# Minibinder mutations against a Pseudomonadota nucleotidyltransferase family protein

The target was a nucleotidyltransferase family protein from Pseudomonadota, or possibly one domain of it.

Target sequence: MAKPGFVIVFPLGLSNSETVFPRFHYVERNGMKPSVALDANREAIRRVVESHRACNARVFGSVVHGDDGEGSDLDILIDPTQETTLFDIGAIRHELLQLLGVPVDVLTPKALPEKFRTKVLAEAVPI

Starting minibinder: LKNPFGETYEEQLKKLNPKEREVFEKIRSKVESMGLNAEDESEKLHQVFVRGVSEWLKEKKNQ

In silico complex, binder last:
Amino acid sequence: MAKPGFVIVFPLGLSNSETVFPRFHYVERNGMKPSVALDANREAIRRVVESHRACNARVFGSVVHGDDGEGSDLDILIDPTQETTLFDIGAIRHELLQLLGVPVDVLTPKALPEKFRTKVLAEAVPI
Amino acid sequence: LKNPFGETYEEQLKKLNPKEREVFEKIRSKVESMGLNAEDESEKLHQVFVRGVSEWLKEKKNQ
Repeated sequence: MAKPGFVIVFPLGLSNSETVFPRFHYVERNGMKPSVALDANREAIRRVVESHRACNARVFGSVVHGDDGEGSDLDILIDPTQETTLFDIGAIRHELLQLLGVPVDVLTPKALPEKFRTKVLAEAVPI
Repeated sequence: LKNPFGETYEEQLKKLNPKEREVFEKIRSKVESMGLNAEDESEKLHQVFVRGVSEWLKEKKNQ
């Protein structure tokens, strides 16, 4: 998926006090470009990924093209193992959001749209 | 419909411990109640699950 900046807000029902996702939109934005947050934190990002049964952390999208702005997401691609679950990927995203303070998406190659998968894999740059 | 690891949601559930299954099913139920379908736009739905798990972890840590 080319990252069009789409954000979906879903009430989970796991906590019934507030709609959690609206806070995600605003608390996560600290005015920093994703590329700046990435450059400052490369080793920490790799450690987070590797601590959750994944490897080969890469960036793609606007950061790689030099097009990122303060509204852009940091698009991270990781390789899962046979044991990796959506909970591992969710934990990676959670910890990176806390670490970086910018919007983060974490994808696997198979989560990428088929049409763009080869291109994204070719352009992705190791973290 | 397959997840980003090439397996169905049922196959994903087999890898989860009981607590994770409970959380996964709650996210799935919410998605269905909002009119979203697991068959539709599988990459988008997987991102929604990943974000849902991420938010659940944030909520749990803050308690």

Every structure and every effect on binding described here came from computation, not from experiment.

## Around the target's Leu86 and Phe87, and the binder's loops

Round 1 made p.Phe24Ser in the binder's second helix, and the variant ranked lower than the starting design, which remained the parent. Phe24 had rested against the target's Leu86 and Phe87. The mutant could not be placed reliably on the target, so its contacts were unknown, but a small, polar serine was probably poor cover for these hydrophobic side chains.

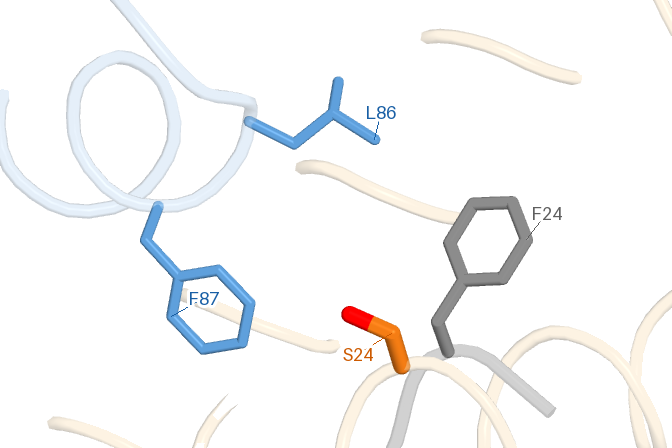
The p.Phe24Ser site beside target Leu86 and Phe87, with the old side chain in gray, the new one in orange and target residues in blue. Throughout, dashed lines are the polar contacts of just the one model drawn; the text goes by what most predictions agree on, which may be fewer bonds.

Round 2 combined p.Phe5His, p.Val53Trp and p.Lys58Asn, giving a design far less likely to bind, by the model. In the parent, the loop residue Phe5 lay among target Pro80, Thr85, Leu86 and Ile89. On the binder's third helix, Val53 met target Phe87 and Gly90, and Lys58 met target His94. No dependable binding arrangement emerged for the mutant. Histidine may have been too polar or tryptophan too bulky, but no single mutation could be blamed.

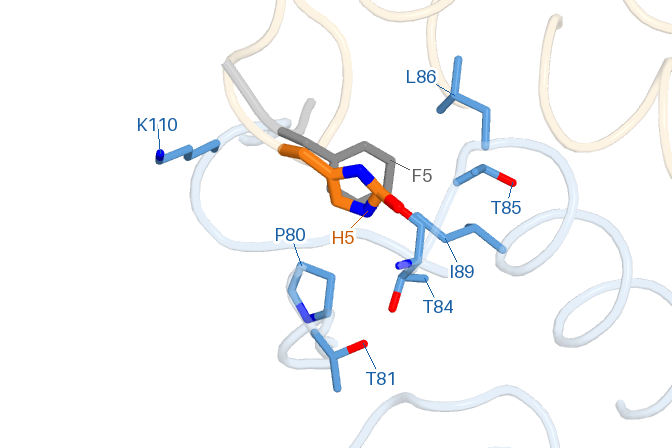
The p.Phe5His site, with target residues including Pro80, Thr85, Leu86 and Ile89.

In round 3, p.Leu36Glu was expected to hurt binding. Leu36 sat in the loop between the binder's second and third helices and had no persistent contact with the target, and the mutant's placement was uncertain. The contacts therefore offered no explanation, though a charge in place of leucine might have unsettled the binder's own packing.

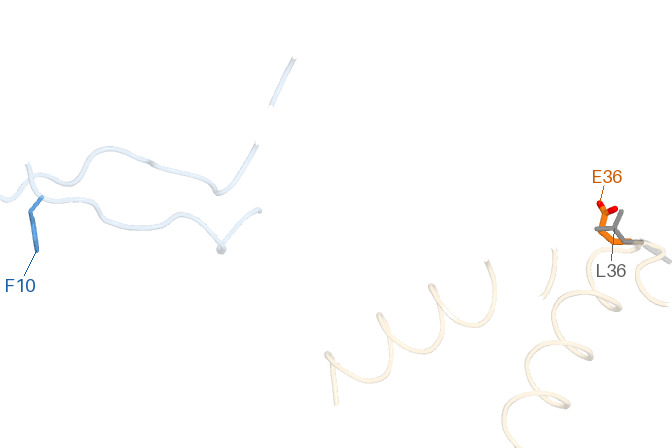
The p.Leu36Glu site, shown with target Phe10.

Round 4 introduced p.Val53Ile in the third helix, and the design ranked far higher. Valine had touched the target's Phe87 and Gly90; isoleucine kept both and also reached Leu86. Glycine leaves a hollow on a helix surface, and the extra carbon of isoleucine plausibly filled the hydrophobic space beside it more completely. This variant became the parent.

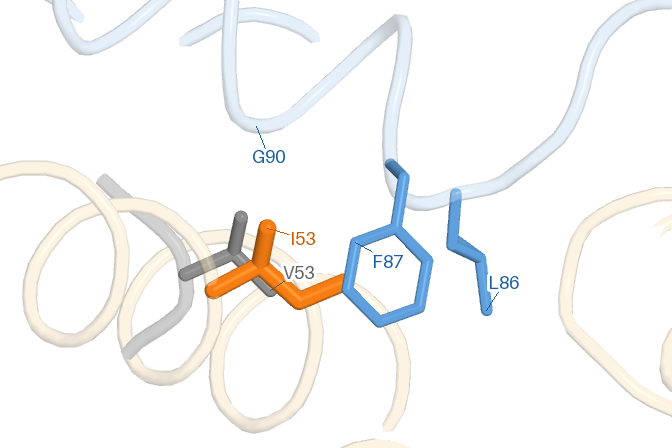
The p.Val53Ile site with target Leu86, Phe87 and Gly90.

## The middle of the binder's third helix

With p.Glu55Ile, the round 5 design ranked far lower than the new parent. Glu55 had no regular partner on the target, whereas isoleucine leaned on target Phe21, and binder Ser54 gained contact with target His94. These additions did not account for the decline. Possibly the position needed a charged, helix-friendly residue more than a β-branched hydrophobic one.

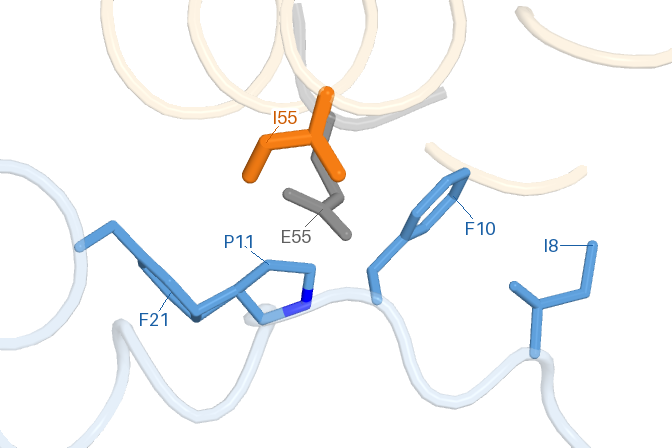
The p.Glu55Ile site with target Ile8, Phe10, Pro11 and Phe21.

Round 6 tried p.Val48Ile, and the ranking was essentially unchanged. Neither side chain engaged the target consistently. Elsewhere, binder Ser54 gained a hydrogen bond to the backbone of target His94, while binder Phe5 lost touch with target Leu86. A conservative swap outside the contact surface seemed to be tolerated, but it was not carried forward.

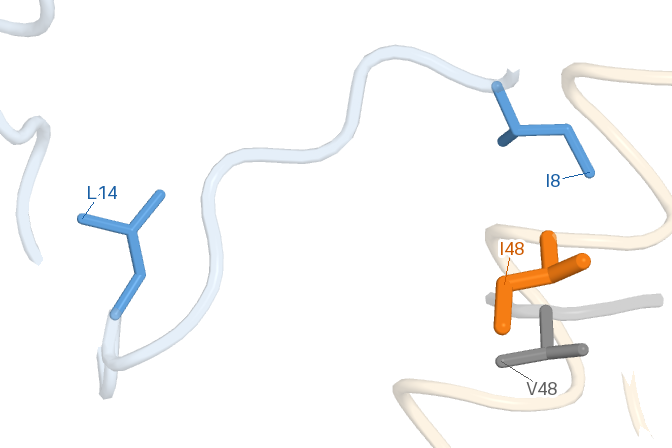
The p.Val48Ile site with target Ile8 and Leu14.

In round 7, p.Arg51Asn was expected to hurt binding greatly. Arg51 had formed a salt bridge with Asp105, on a target strand, and lain against target Arg93 despite their shared positive charge. Asparagine hydrogen-bonded to Arg93 but did not reach Asp105. The salt bridge and the packing of the long side chain were apparently worth more than relief from the repulsion.

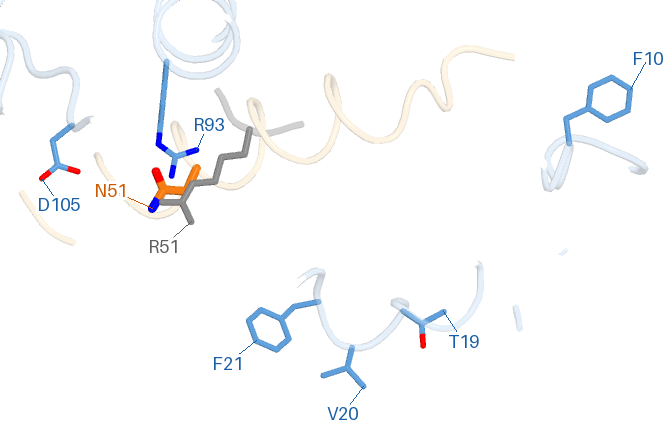
The p.Arg51Asn site, with target residues including Arg93 and Asp105.

Round 8 made p.Val50Thr, which left the design much less likely to bind, by the model. Val50 had nestled against target Ile89 and Arg93. Threonine kept only Ile89, although binder Ser54 picked up target His94. Threonine has nearly the shape of valine, with a hydroxyl replacing a methyl, so the likely cost was a polar group in a spot suited to nonpolar packing.

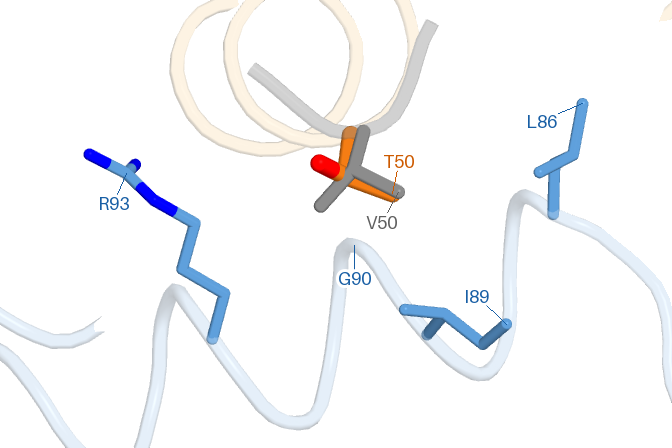
The p.Val50Thr site with target Leu86, Ile89, Gly90 and Arg93.

The round 9 variant, p.Ser54Pro, ranked far lower. Ser54 had hydrogen-bonded to the backbone of target Gly90, while proline made no lasting contact. The binder shifted: its Glu43 left target Leu107 and Pro113, and its His46 lost a hydrogen bond to the backbone of target Val106, although its Phe49 gained target Phe87. Proline lacks both the hydroxyl and the backbone amide hydrogen, and probably distorted the helix carrying these residues.

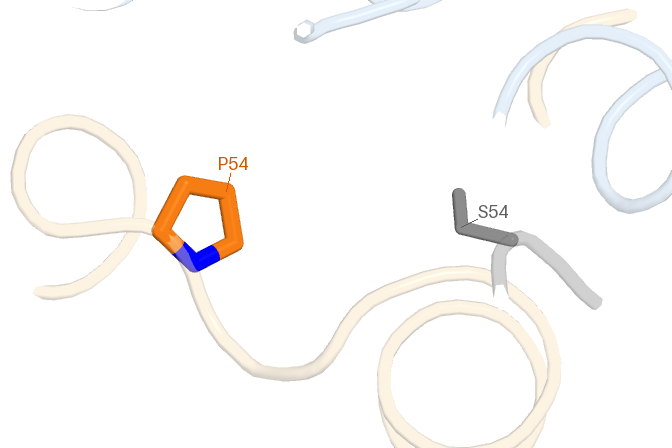
The p.Ser54Pro site, with the old binder laid onto the new pose and no target residue near enough to draw.

Round 10 brought together p.Gly52Phe, p.Ile53Val and p.Glu55Phe, a set expected to hurt binding severely. In the parent, Gly52 had only grazed target Phe10, Ile53 had covered target Leu86, Phe87 and Gly90, and Glu55 had no stable partner. The mutant had no trustworthy placement. Returning to valine undid the mutation from round 4 and probably contributed, but its share could not be separated from that of the phenylalanines.

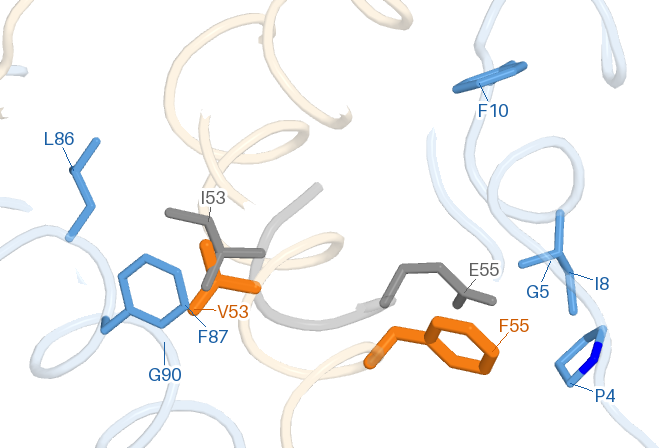
The p.Ile53Val and p.Glu55Phe sites, with target residues including Phe10, Leu86, Phe87 and Gly90.

## Toward the target's Asp105 and His94, and the binder's periphery

Round 11 joined p.Gln47Arg, p.Leu57Val and p.Lys61Asn, all in the third helix, and the design ranked lower. Gln47 had brushed target Asp105 and Leu107; arginine pressed against both and formed salt bridges with target Asp75 and Asp105. Val57 retained leucine's contacts with target Ala91 and His94. Asn61 hydrogen-bonded to His94, where lysine had skimmed target Gln98.

Binder Phe24 also gained target Leu86, and binder Ser54 gained target Gly90 and Arg93, so the contacts did not explain the result. Valine's weaker preference for helices was one possible cost, but it was not tested alone.

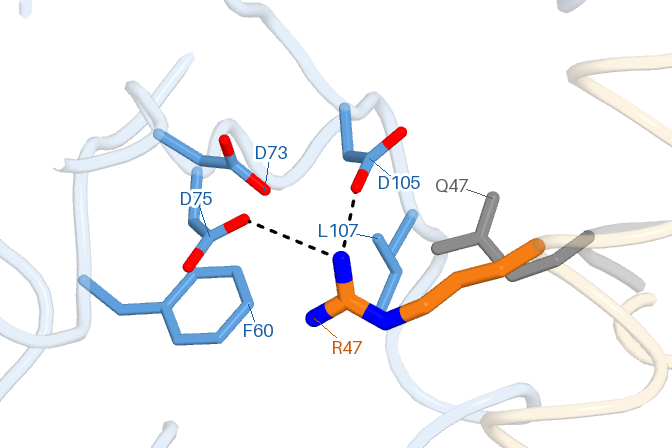
The p.Gln47Arg site, with target residues including Asp75, Asp105 and Leu107.

In round 12, p.Lys30Ala made the design less likely to bind, by the model. This second-helix position held no sustained contact with the target before or after, and the only gain was binder Ser54 against target His94. The interface gave no clear reason; the lysine may have mattered within the binder itself.

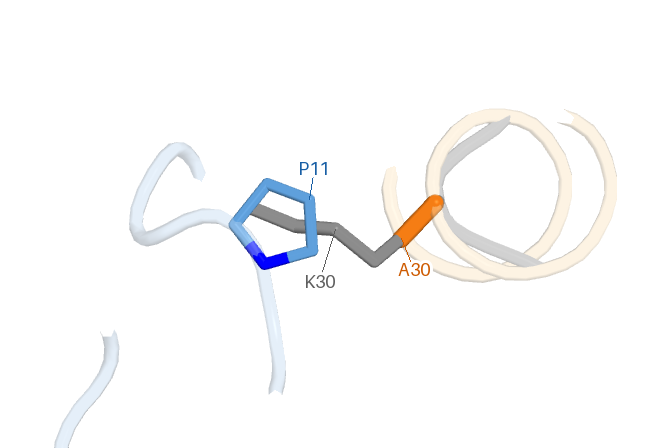
The p.Lys30Ala site with target Pro11, the old binder laid onto the new pose.

Round 13 tested p.Leu57Phe, which ranked about level with the parent and was not kept. The ring preserved leucine's contacts with target Ala91 and His94 and extended to Phe87 and Gly90. Meanwhile, binder Phe24 traded target Phe87 for Leu86, and binder Ser54 settled against target Gly90 and Arg93. The larger side chain seemed to redistribute the packing without improving it.

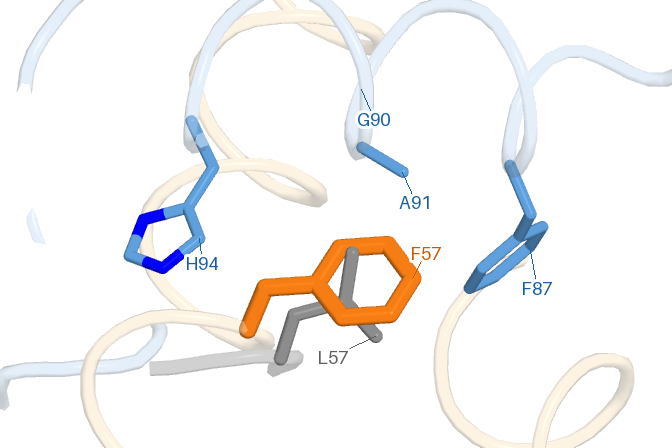
The p.Leu57Phe site with target Phe87, Gly90, Ala91 and His94.

Round 14 made p.Glu55Phe alone, and it was expected to hurt binding. Glutamate had stayed largely clear of the target, and the ring made only glancing contact with target Thr19, while binder Ser54 again gained target His94. Since isoleucine had also ranked lower here, β-branching could not be the whole explanation. Loss of the charged, water-friendly side chain was a plausible common cause.

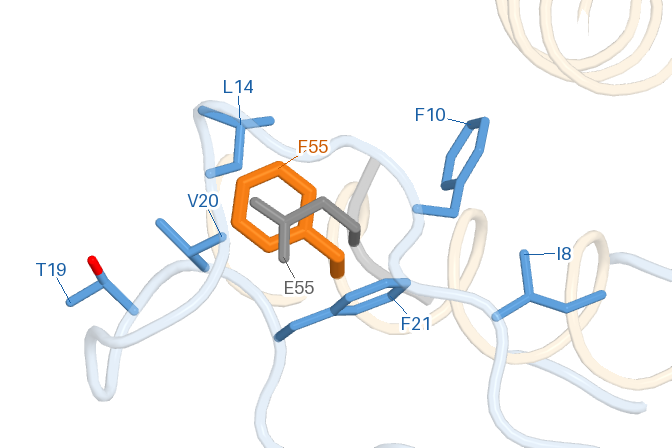
The p.Glu55Phe site, with target residues including Phe10, Thr19 and Phe21.

In round 15, p.Arg51Val ranked lower. Valine lay against target Phe10 and Arg93 and removed the like-charge pairing, but gave up the salt bridge to target Asp105. Its nonpolar contacts may have made the decline milder than with asparagine. Both replacements pointed to the value of a long, positive side chain here.

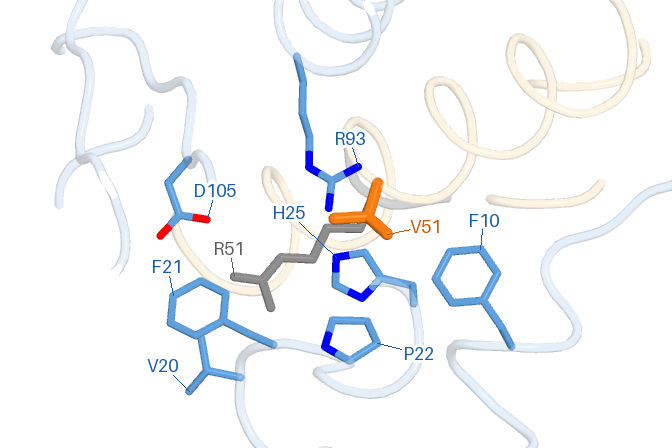
The p.Arg51Val site, with target residues including Phe10, Arg93 and Asp105.

## The helix ends and the face toward the target's Leu86

Round 16 combined p.Lys19Glu, p.Ser42Pro and p.Lys61Glu, and the design was more likely to bind, by the model. Position 19, in the second helix, had no consistent target contact in either form. Early in the third helix, Ser42 had lightly touched target Lys110, Ala111 and Leu112, whereas proline brushed only Ala111. At the far end, Lys61 had hardly reached target Gln98, but glutamate hydrogen-bonded to both Gln98 and His94 and rested on the histidine. Binder Gln47 and Ser54 also gained packing against target Asp105 and His94, respectively.

The Glu61 bonds offered the most visible explanation, and proline is generally better tolerated near the start of a helix than in its middle. No mutation was isolated, however, and all three passed into the new parent.

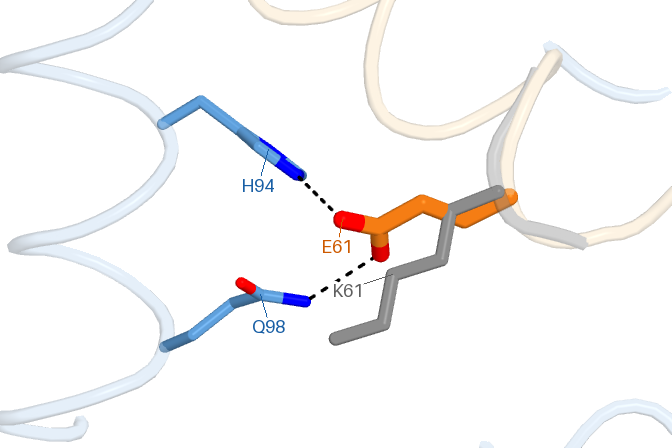
The p.Lys61Glu site with target His94 and Gln98, the old binder laid onto the new pose.

Round 17 added p.Phe49Tyr in the third helix, which was expected to help binding and was kept. Both rings lay against target Leu86, and the only other change was that binder Gln47 no longer packed against target Asp105. The contacts left the improvement unexplained. Tyrosine may have preserved the aromatic packing while presenting a more polar edge to water.

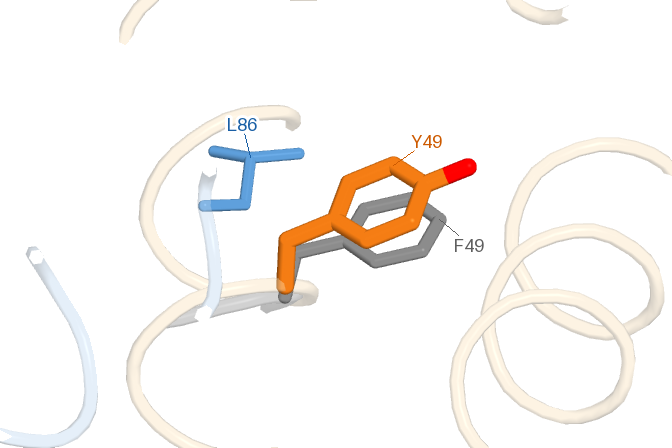
The p.Phe49Tyr site with target Leu86.

## The interface as a whole

The round 17 design was the best overall, carrying p.Lys19Glu, p.Ser42Pro, p.Phe49Tyr, p.Val53Ile and p.Lys61Glu. It ranked far higher than the start, and its interface was predicted with confidence.

Final minibinder: LKNPFGETYEEQLKKLNPEEREVFEKIRSKVESMGLNAEDEPEKLHQVYVRGISEWLKEKENQ

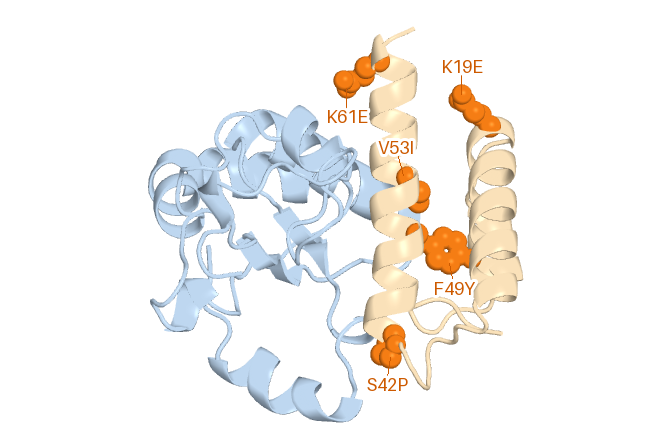
The whole final complex, with the target in pale blue, the binder in pale orange and side chains that differ from the start as orange spheres.

The predictions favored close hydrophobic cover for the target helix bearing Leu86, Phe87, Ile89 and Gly90. On the binder, that meant isoleucine over valine at 53, nonpolar valine at 50, phenylalanine over serine at 24, and tyrosine over phenylalanine at 49. Leucine and phenylalanine served about equally at 57. Binder Phe5, Leu16, Val23 and Trp56 added to this cover, although none was tested alone.

Around that core, the predictions favored polar side chains that reached their partners, most clearly binder Arg51 opposite target Asp105. Binder Ser54 hydrogen-bonded to target Gly90 and Arg93, and binder Glu61 to target His94 and Gln98, though support for Glu61 came only from a combined change. Binder Gln12, Lys15 and His46, never varied, supplied hydrogen bonds to the target's backbone.

The predictions disfavored proline in the middle of the third helix, small polar residues at binder positions 24 and 50, short neutral residues at 51 and hydrophobic replacements for Glu55. They also favored keeping binder Lys30 and Leu36, despite their lack of persistent contact with the target. Added contacts alone were an unreliable guide, since several variants gained them and still ranked lower.